Q: How does a binder grip a helical surface where greasy side chains lie among charged and polar ones? The target is prefoldin subunit beta from a Candidatus Woesearchaeota archaeon, and the binder is a nanobody, numbered sequentially rather than by an antibody scheme.

Target: MDNVDKETKSKISRLQILEQRINSFILQKQTFQTQLLETENALGEIENSSETYKIVGNIMVSTEKNDLKNELTSKKDVLKLKVKNIEKEENKMREEANVLQKEVLSKIGK

Starting binder: QVQLQESGGGLVQAGGSLRLSCAASGNTFSFFLLGWYRQAPGKEREFVAAILPDGSTAYADSVKGRFTISRDNAKNTVYLQMNSLKPEDTAVYYCASGFRSYWGQGTQVTVSS

A model of the two together, with the target as the first chain:
Amino acid sequence: MDNVDKETKSKISRLQILEQRINSFILQKQTFQTQLLETENALGEIENSSETYKIVGNIMVSTEKNDLKNELTSKKDVLKLKVKNIEKEENKMREEANVLQKEVLSKIGK
Amino acid sequence: QVQLQESGGGLVQAGGSLRLSCAASGNTFSFFLLGWYRQAPGKEREFVAAILPDGSTAYADSVKGRFTISRDNAKNTVYLQMNSLKPEDTAVYYCASGFRSYWGQGTQVTVSS
């Protein structure tokens, strides 16, 4: 198990960190995707509703339909951007991991 | 978290074949190297074979030409095809992911002469 040099051990440690970070970004992306779906569903329900409400703090209050539609549309656009940015960061980390993995594999296989 | 479960071990006569399977779970399975390691009684765990996400492989010299590692990302499974087995291949075989951050519980392979 410890028949690899210090440089290779450092790369393995970095790969373990990258795996944890990639998993964290995947989970965060799933959270934003769930919120995006909820926002899209609310926008669909608004079109067919005669009354609209929102939660302010812990209190449900009546709200104007067009104002709520604009608020949810803006939230949708922000959530789409957050998902896109997470995907960019995830891809960068996967590319680094691919390079490091090949370097480590060449040392393990000798 | 990744969970790994090996299967396919057993008792086999020298010259025989076995195929080990490792079923994996988690969000990062298809992004990282998967490997097989083995541990004989009284010895340290040693590298057997590894496969990268792109299909690149590496083998320990003692198993080259006899063992083949493969992966099926759709099933989250890695395999080790072991041919021309020898008594010195007797060991508990472990599947590992995340560069040995995650290990299975192992499967016993016993090769009788």

A: It has to cover nonpolar surface without burying polar groups unpartnered. Here the binder's CDR1 loop lies against target Glu19, Ile22, Asn23, Ile26, Arg94 and Gln101, CDR2 meets Lys102 and Leu105, and CDR3 reaches Ile12 and Leu15. All structures and binding changes here are computed, not measured. Each mutant is compared with the reference, the best design so far.

Q: Take T28N+F32Y. In CDR1, Thr28 hydrogen-bonds to target Glu19 and rests on Ile22 and Asn23, while Phe32 touches target Glu19, Ile22, Ala97 and Gln101. Is the pair neutral for binding?

A: No, it's predicted to be detrimental. The mutant has no reliable placement on the target, and either swap could be responsible.

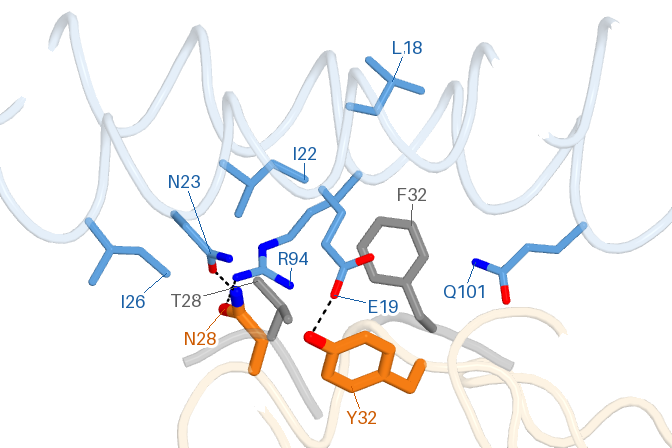
T28N+F32Y near target Glu19, Ile22 and Gln101, with old side chains gray, new ones orange and target residues blue. The close-ups each come from a single predicted structure, whose polar contacts are dashed; the discussion ignores those that don't recur across predictions.

Q: Leu33 lies against target Leu105, and its backbone hydrogen-bonds to Gln101. With L33M, is binding up, down or flat?

A: Flat, by prediction. Methionine keeps both interactions, plausibly because it is similarly sized and nonpolar. Leucine stays for now.

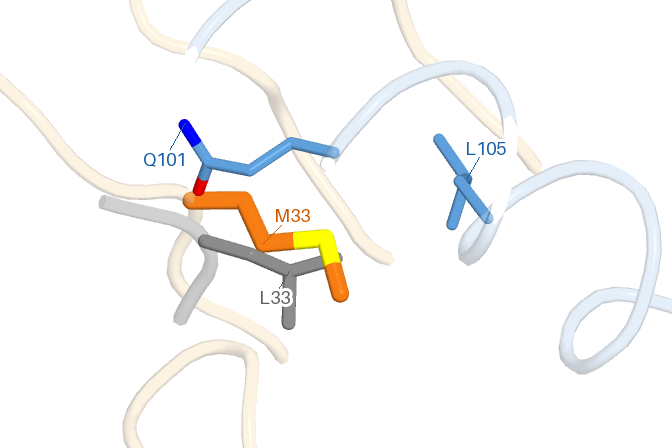
L33M beside target Gln101 and Leu105.

Q: Phe31 leans on target Ile22 and Arg94, with a backbone bond to Gln101, and Tyr102 in CDR3 grazes target Glu19. Does F31I+Y102N improve, impair or maintain binding?

A: It likely maintains it. Ile31 keeps those contacts and Asn102 remains peripheral, so a nonpolar side chain without a ring may suffice at 31. Neither swap is kept.

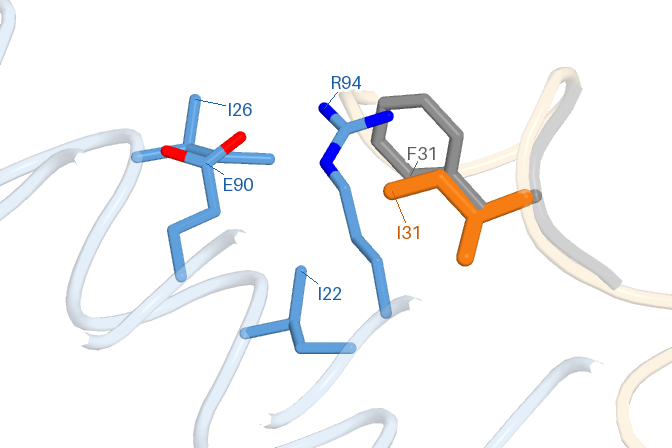
F31I among target Ile22, Ile26, Glu90 and Arg94.

Q: F32Y+A50S changes the ring between target Ile22 and Gln101, plus a CDR2 alanine that just brushes target Leu105. Is this a better binder than the reference?

A: No, it's predicted to be far poorer, with no dependable pose. Suspicion falls on the tyrosine hydroxyl, shared with the first mutant, but F32Y is not isolated.

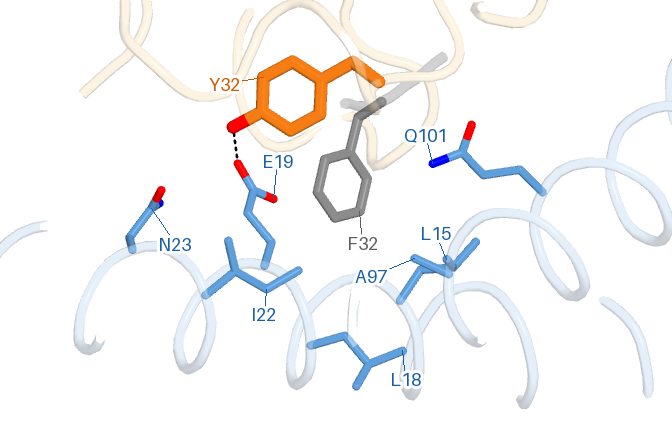
F32Y amid target Leu18, Glu19, Ile22, Ala97 and Gln101.

Q: L33M+G98F revisits the leucine on target Leu105 and replaces a CDR3 glycine that skims target Gln16 and Glu19. Is that neutral?

A: No, it's predicted to be beneficial, and it becomes the reference. Phe98 reaches target Ile108, while Met33 lies against Gln101 and Leu105. Since L33M alone changes little, the gain probably comes from the new ring covering nonpolar surface.

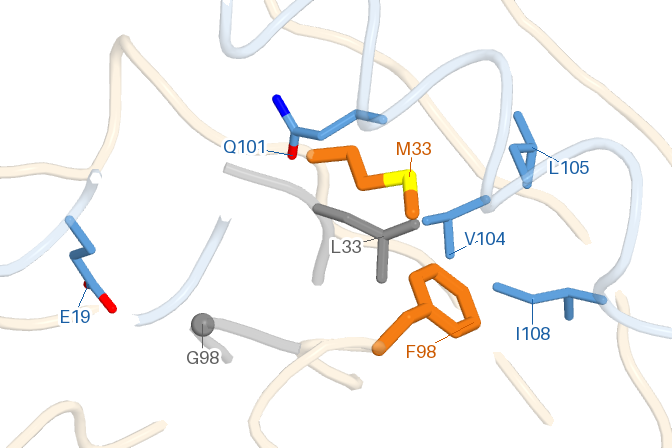
L33M+G98F with target Gln101, Val104, Leu105 and Ile108.

Q: Phe31 now covers target Ile22, Ile26 and Arg94, and Pro53 in CDR2 hardly meets target Gln101. Up, down or flat for F31S+P53K?

A: Sharply down in the prediction, with no trustworthy pose. Serine would leave the isoleucines uncovered, and losing proline could loosen CDR2, but the effects can't be separated.

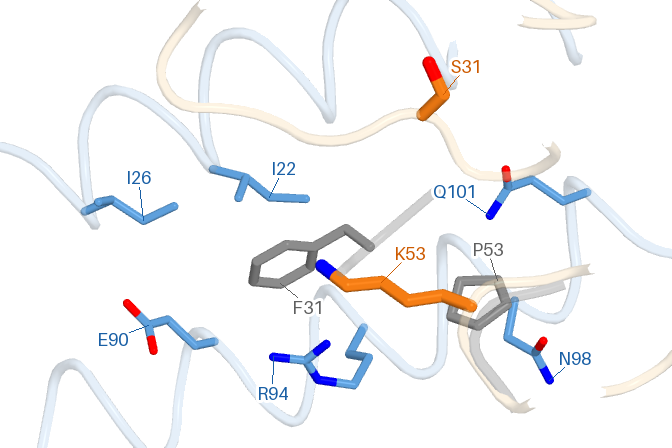
F31S+P53K laid onto the earlier design's pose, near target Ile22, Ile26, Arg94 and Gln101.

Q: What does F31Q alone do, replacing that same ring on target Ile22, Ile26 and Arg94?

A: It likely impairs binding severely, and no convincing pose emerges. Glutamine has length, but its polar amide is presumably a poor partner for isoleucines.

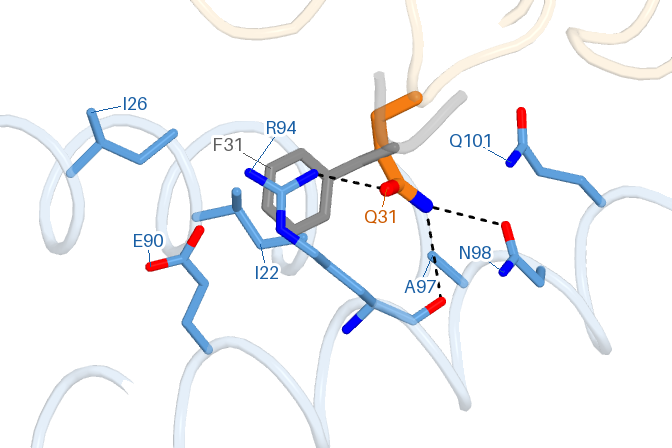
F31Q near target Ile22, Ile26, Arg94 and Asn98.

Q: T28D replaces the threonine that hydrogen-bonds to target Glu19 and touches Ile22 and Asn23. Does it make a better binder?

A: No, a far poorer one by prediction, without a settled pose. Aspartate would remove the hydrogen-bond donor and set a negative charge beside Glu19.

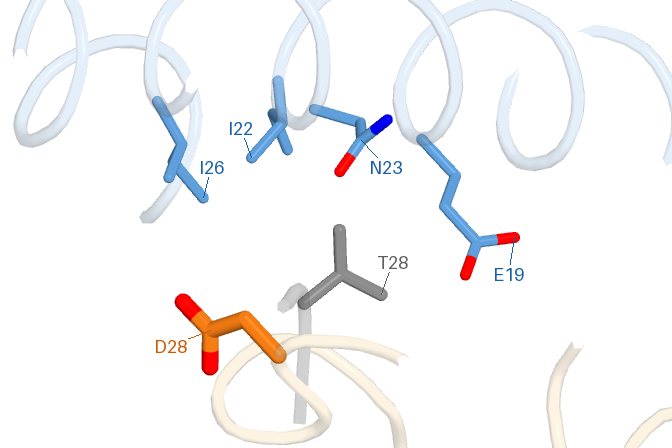
T28D laid onto the earlier design's pose, beside target Glu19, Ile22 and Asn23.

Q: Is T28N, on its own at that contact with target Glu19, a neutral change?

A: No, it's predicted to be very detrimental, again with an uncertain placement. Asparagine is uncharged and can donate hydrogen bonds, so repulsion can't be the whole story here. Threonine's short, branched shape probably matters too.

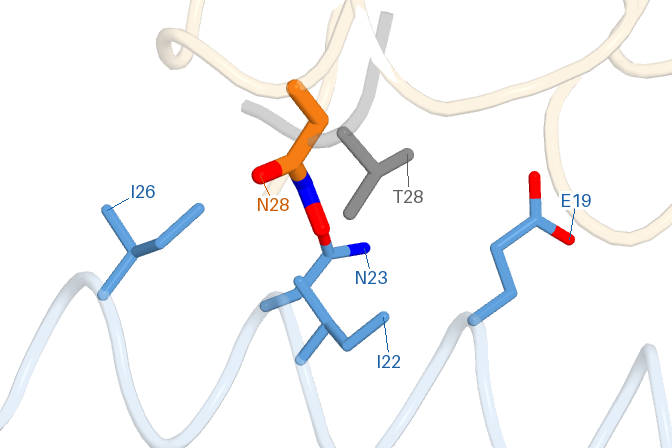
T28N beside target Glu19, Ile22, Asn23 and Ile26.

Q: Phe32 sits against target Glu19, Ile22 and Gln101. Which way does F32M move binding?

A: Far down, as modelled, and the pose is unreliable. Methionine is nonpolar too, which suggests this spot needs the broad, rigid ring.

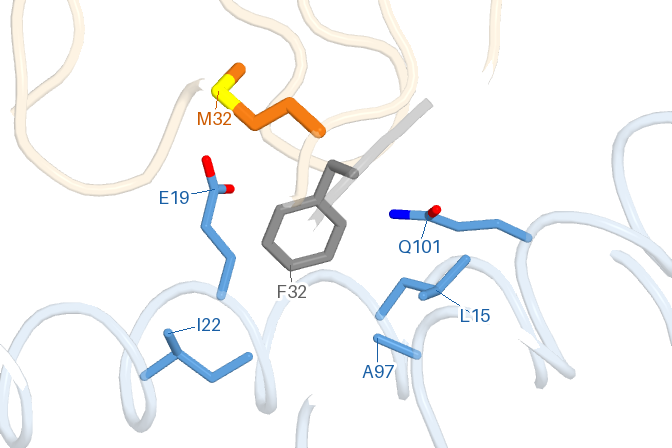
F32M among target Leu15, Glu19, Ile22, Ala97 and Gln101.

Q: In CDR2, Leu52 rests on target Gln101, Lys102 and Leu105. What is the estimate for L52A?

A: It likely impairs binding greatly. Alanine makes no consistent target contact, apparently being too short to reach the helix.

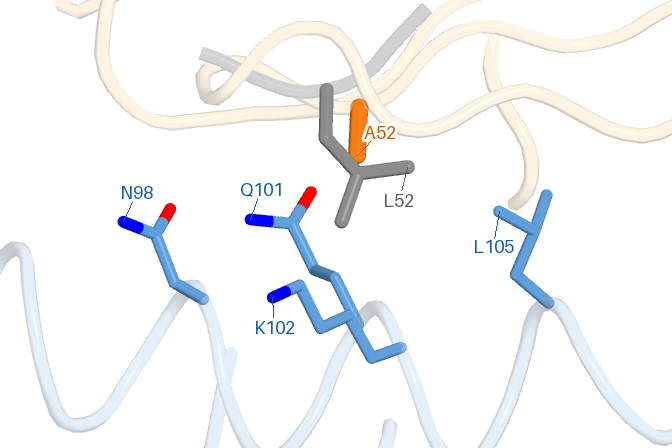
L52A opposite target Gln101, Lys102 and Leu105.

Q: Ala58 in CDR2 touches target Leu105, and Phe98 touches target Ile108. Does A58G+F98H beat the reference?

A: No, it's predicted to bind more poorly. Gly58 loses steady contact, and His98 lies against target Glu19 instead of Ile108. Both swaps give up nonpolar packing, so either may contribute.

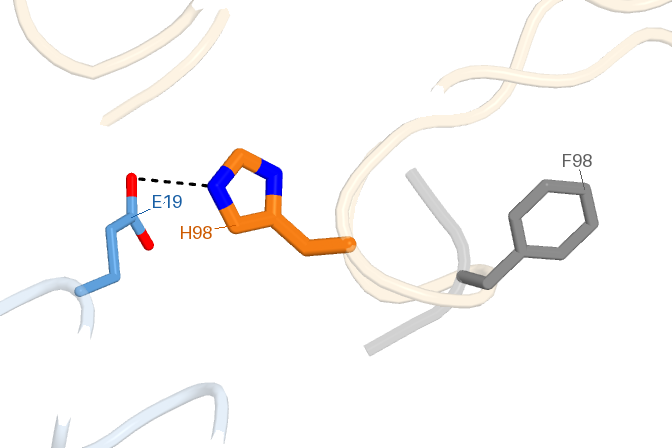
F98H near target Glu19, with the old binder laid onto the new pose.

Q: Is F31Y neutral, given Phe31's place on target Ile22, Ile26 and Arg94?

A: Yes, it's predicted to be about neutral. Tyr31 keeps Ile22, Arg94 and the backbone bond to Gln101, though not Ile26. Its ring probably preserves enough packing. Phenylalanine stays.

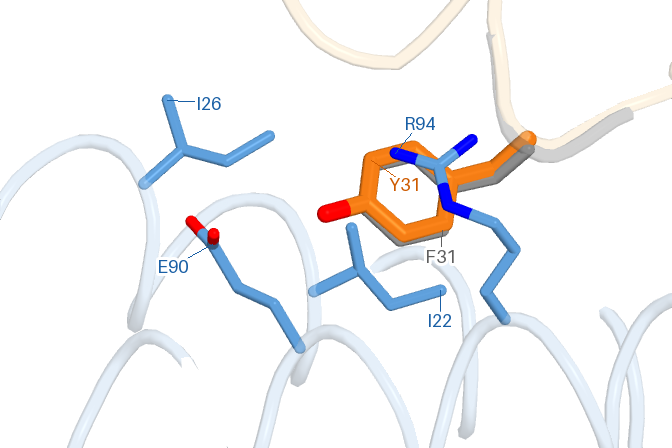
F31Y with target Ile22, Ile26, Glu90 and Arg94.

Q: T28I changes the threonine bonded to target Glu19 and touching Ile22 and Asn23. Up, down or flat?

A: Down, by prediction. Ile28 touches only Glu19, with no hydrogen bond, and the binder's Asn27 loses its bond to target Asn23. Branching alone seems insufficient without the hydroxyl and compact size.

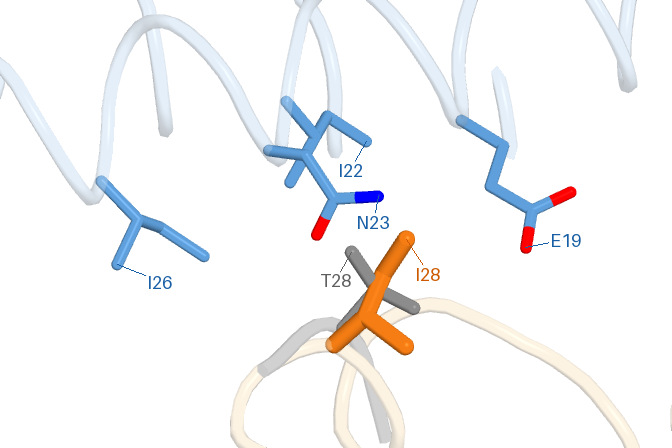
T28I beside target Glu19, Ile22 and Asn23.

Q: Does A58N, at the alanine touching target Leu105, improve, impair or maintain binding?

A: It likely improves it, and this mutant becomes the reference. Asn58 still touches Leu105, and the binder's framework Phe47 gains contact with target Leu105 and Gly109. That end of the interface may sit more snugly, though the contacts don't show why asparagine helps.

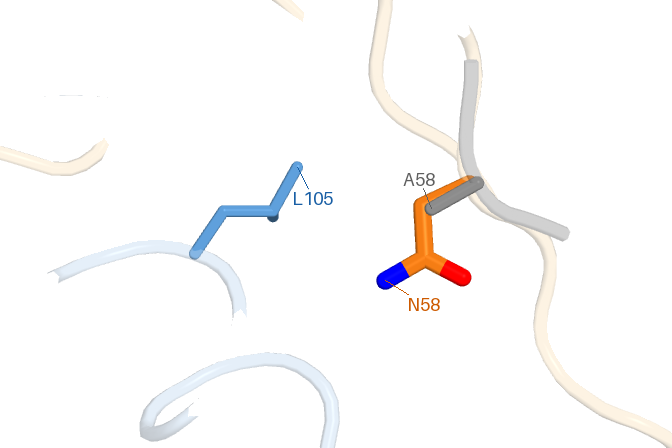
A58N beside target Leu105.

Q: In this reference, Phe32 touches target Leu15, Glu19, Ile22 and Gln101, and Leu52 touches target Gln101 and Lys102. Is F32Y+L52F the better binder?

A: No, the prediction makes it poorer. Tyr32 hydrogen-bonds to Glu19 but loses its other partners, while Phe52 keeps its contacts and adds Leu105. That points toward tyrosine trading away useful packing, without clearing L52F.

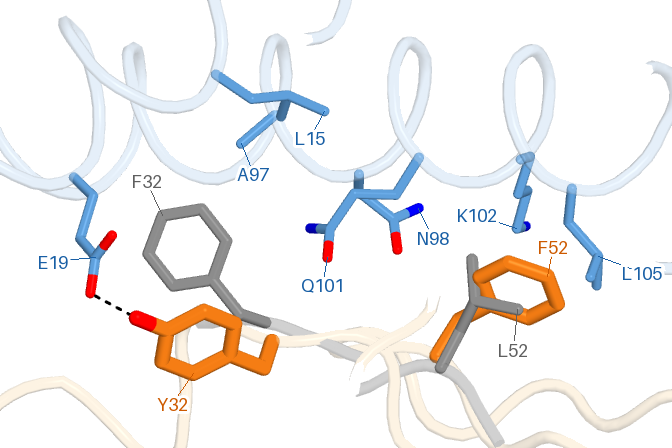
F32Y+L52F with target Leu15, Glu19, Gln101, Lys102 and Leu105.

Q: Phe31 spans target Ile22, Ile26, Glu90 and Arg94, and Phe99 in CDR3 covers target Ile12, Leu15, Gln16 and Glu19. Is F31I+F99L neutral?

A: No, it's predicted to be detrimental. Ile31 loses Ile26 and Glu90, and Leu99 retains only Leu15 and a backbone bond to Gln16. F31I appears tolerated in the earlier pairing, so the smaller side chain at 99 is the likelier cause.

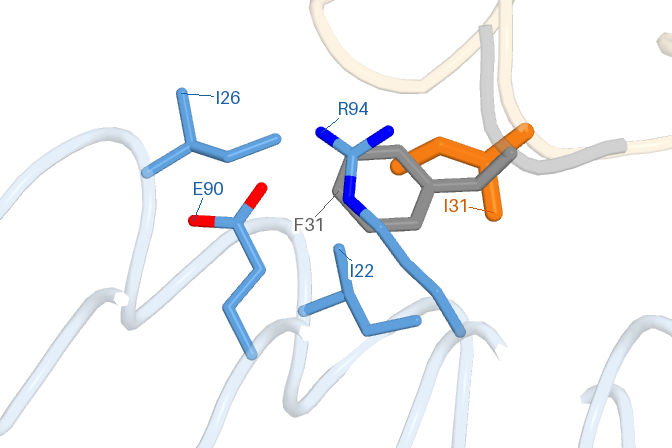
F31I near target Ile22, Ile26, Glu90 and Arg94.

Q: The backbone of Ser30 in CDR1 hydrogen-bonds to target Arg94, and Arg100 in CDR3 forms a salt bridge with target Glu19. Where does S30R+R100P send binding?

A: Up, in the prediction, making it the new reference. The contacts explain this poorly: Arg30 sits near the like charges of target Lys29 and Arg94, and Pro100 gives up the salt bridge. Elsewhere, the binder's Phe32 gains target Leu18, Phe47 trades Leu105 for Ile108, and Asn58 bonds to the backbone of Leu105. Proline may stiffen CDR3, but neither swap can be credited alone.

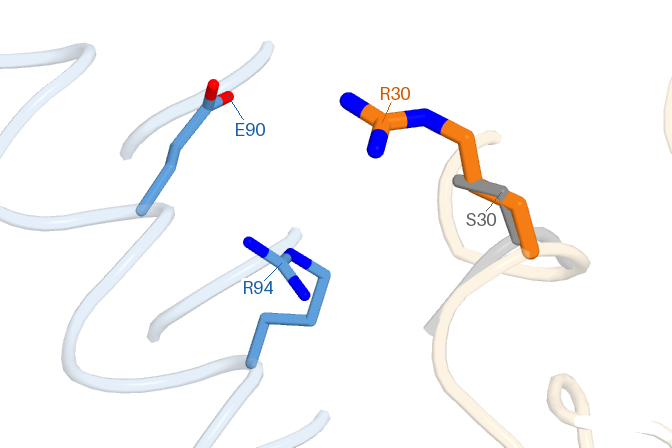
S30R near target Glu90 and Arg94.

Q: Phe31 lies on target Ile22, Ile26 and Arg94. What is the estimate for F31E?

A: It likely impairs binding badly. Glu31 forms a salt bridge with Arg94 but loses both isoleucines. An exposed charge pair apparently can't repay the lost nonpolar packing.

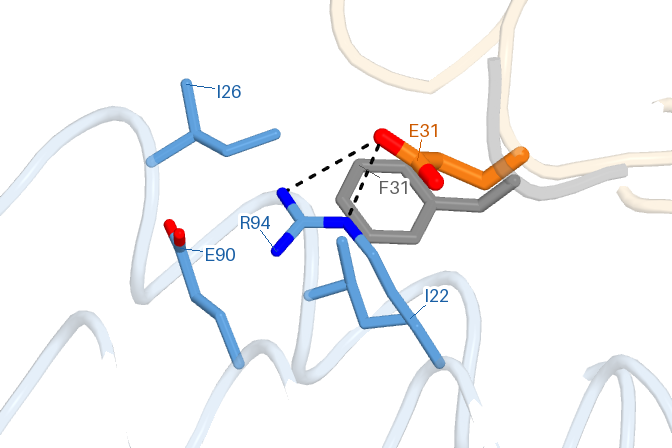
F31E with target Ile22, Ile26, Glu90 and Arg94.

Q: Which design comes out best overall?

A: The one carrying S30R+L33M+A58N+G98F+R100P. It is predicted to bind far better than the start, with moderate confidence in the modelled interface.

Final binder: QVQLQESGGGLVQAGGSLRLSCAASGNTFRFFMLGWYRQAPGKEREFVAAILPDGSTNYADSVKGRFTISRDNAKNTVYLQMNSLKPEDTAVYYCASFFPSYWGQGTQVTVSS

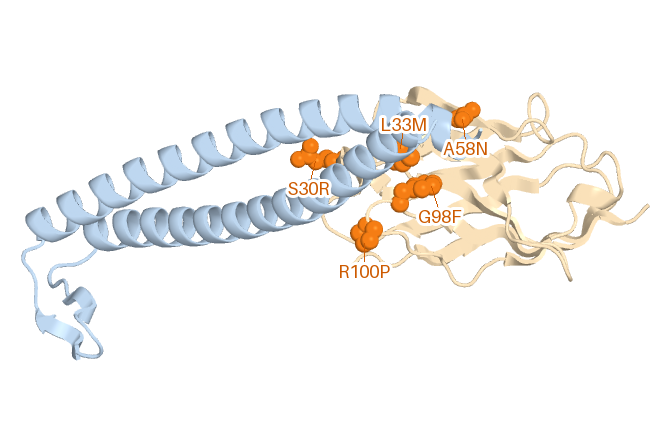
The whole final complex, with the target pale blue, the binder pale orange and side chains that differ from the start as orange spheres.

Q: What does this target want from a binder?

A: The predictions favor broad nonpolar coverage around well-placed hydrogen bonds. In CDR1, they favor threonine at 28, bonded to target Glu19, and phenylalanine at 32, between target Ile22 and Gln101. Position 31 needs a substantial hydrophobic side chain over target Ile22, with phenylalanine, tyrosine and probably isoleucine serving. Leucine or methionine suits 33.

In CDR2, they favor leucine's reach at 52 and asparagine at 58, both by target Leu105. The binder's Asp54 pairs with target Lys102, though no swap tests it. In CDR3, they favor phenylalanine at 98 against target Ile108, and probably at 99 against Ile12 and Leu15. Arg30 and Pro100 are supported only as a pair.

They disfavor aspartate, asparagine or isoleucine at 28, small polar, amide or acidic side chains at 31, methionine and probably tyrosine at 32, and alanine at 52. On this surface, a new salt bridge or hydrogen bond is not expected to make up for lost packing.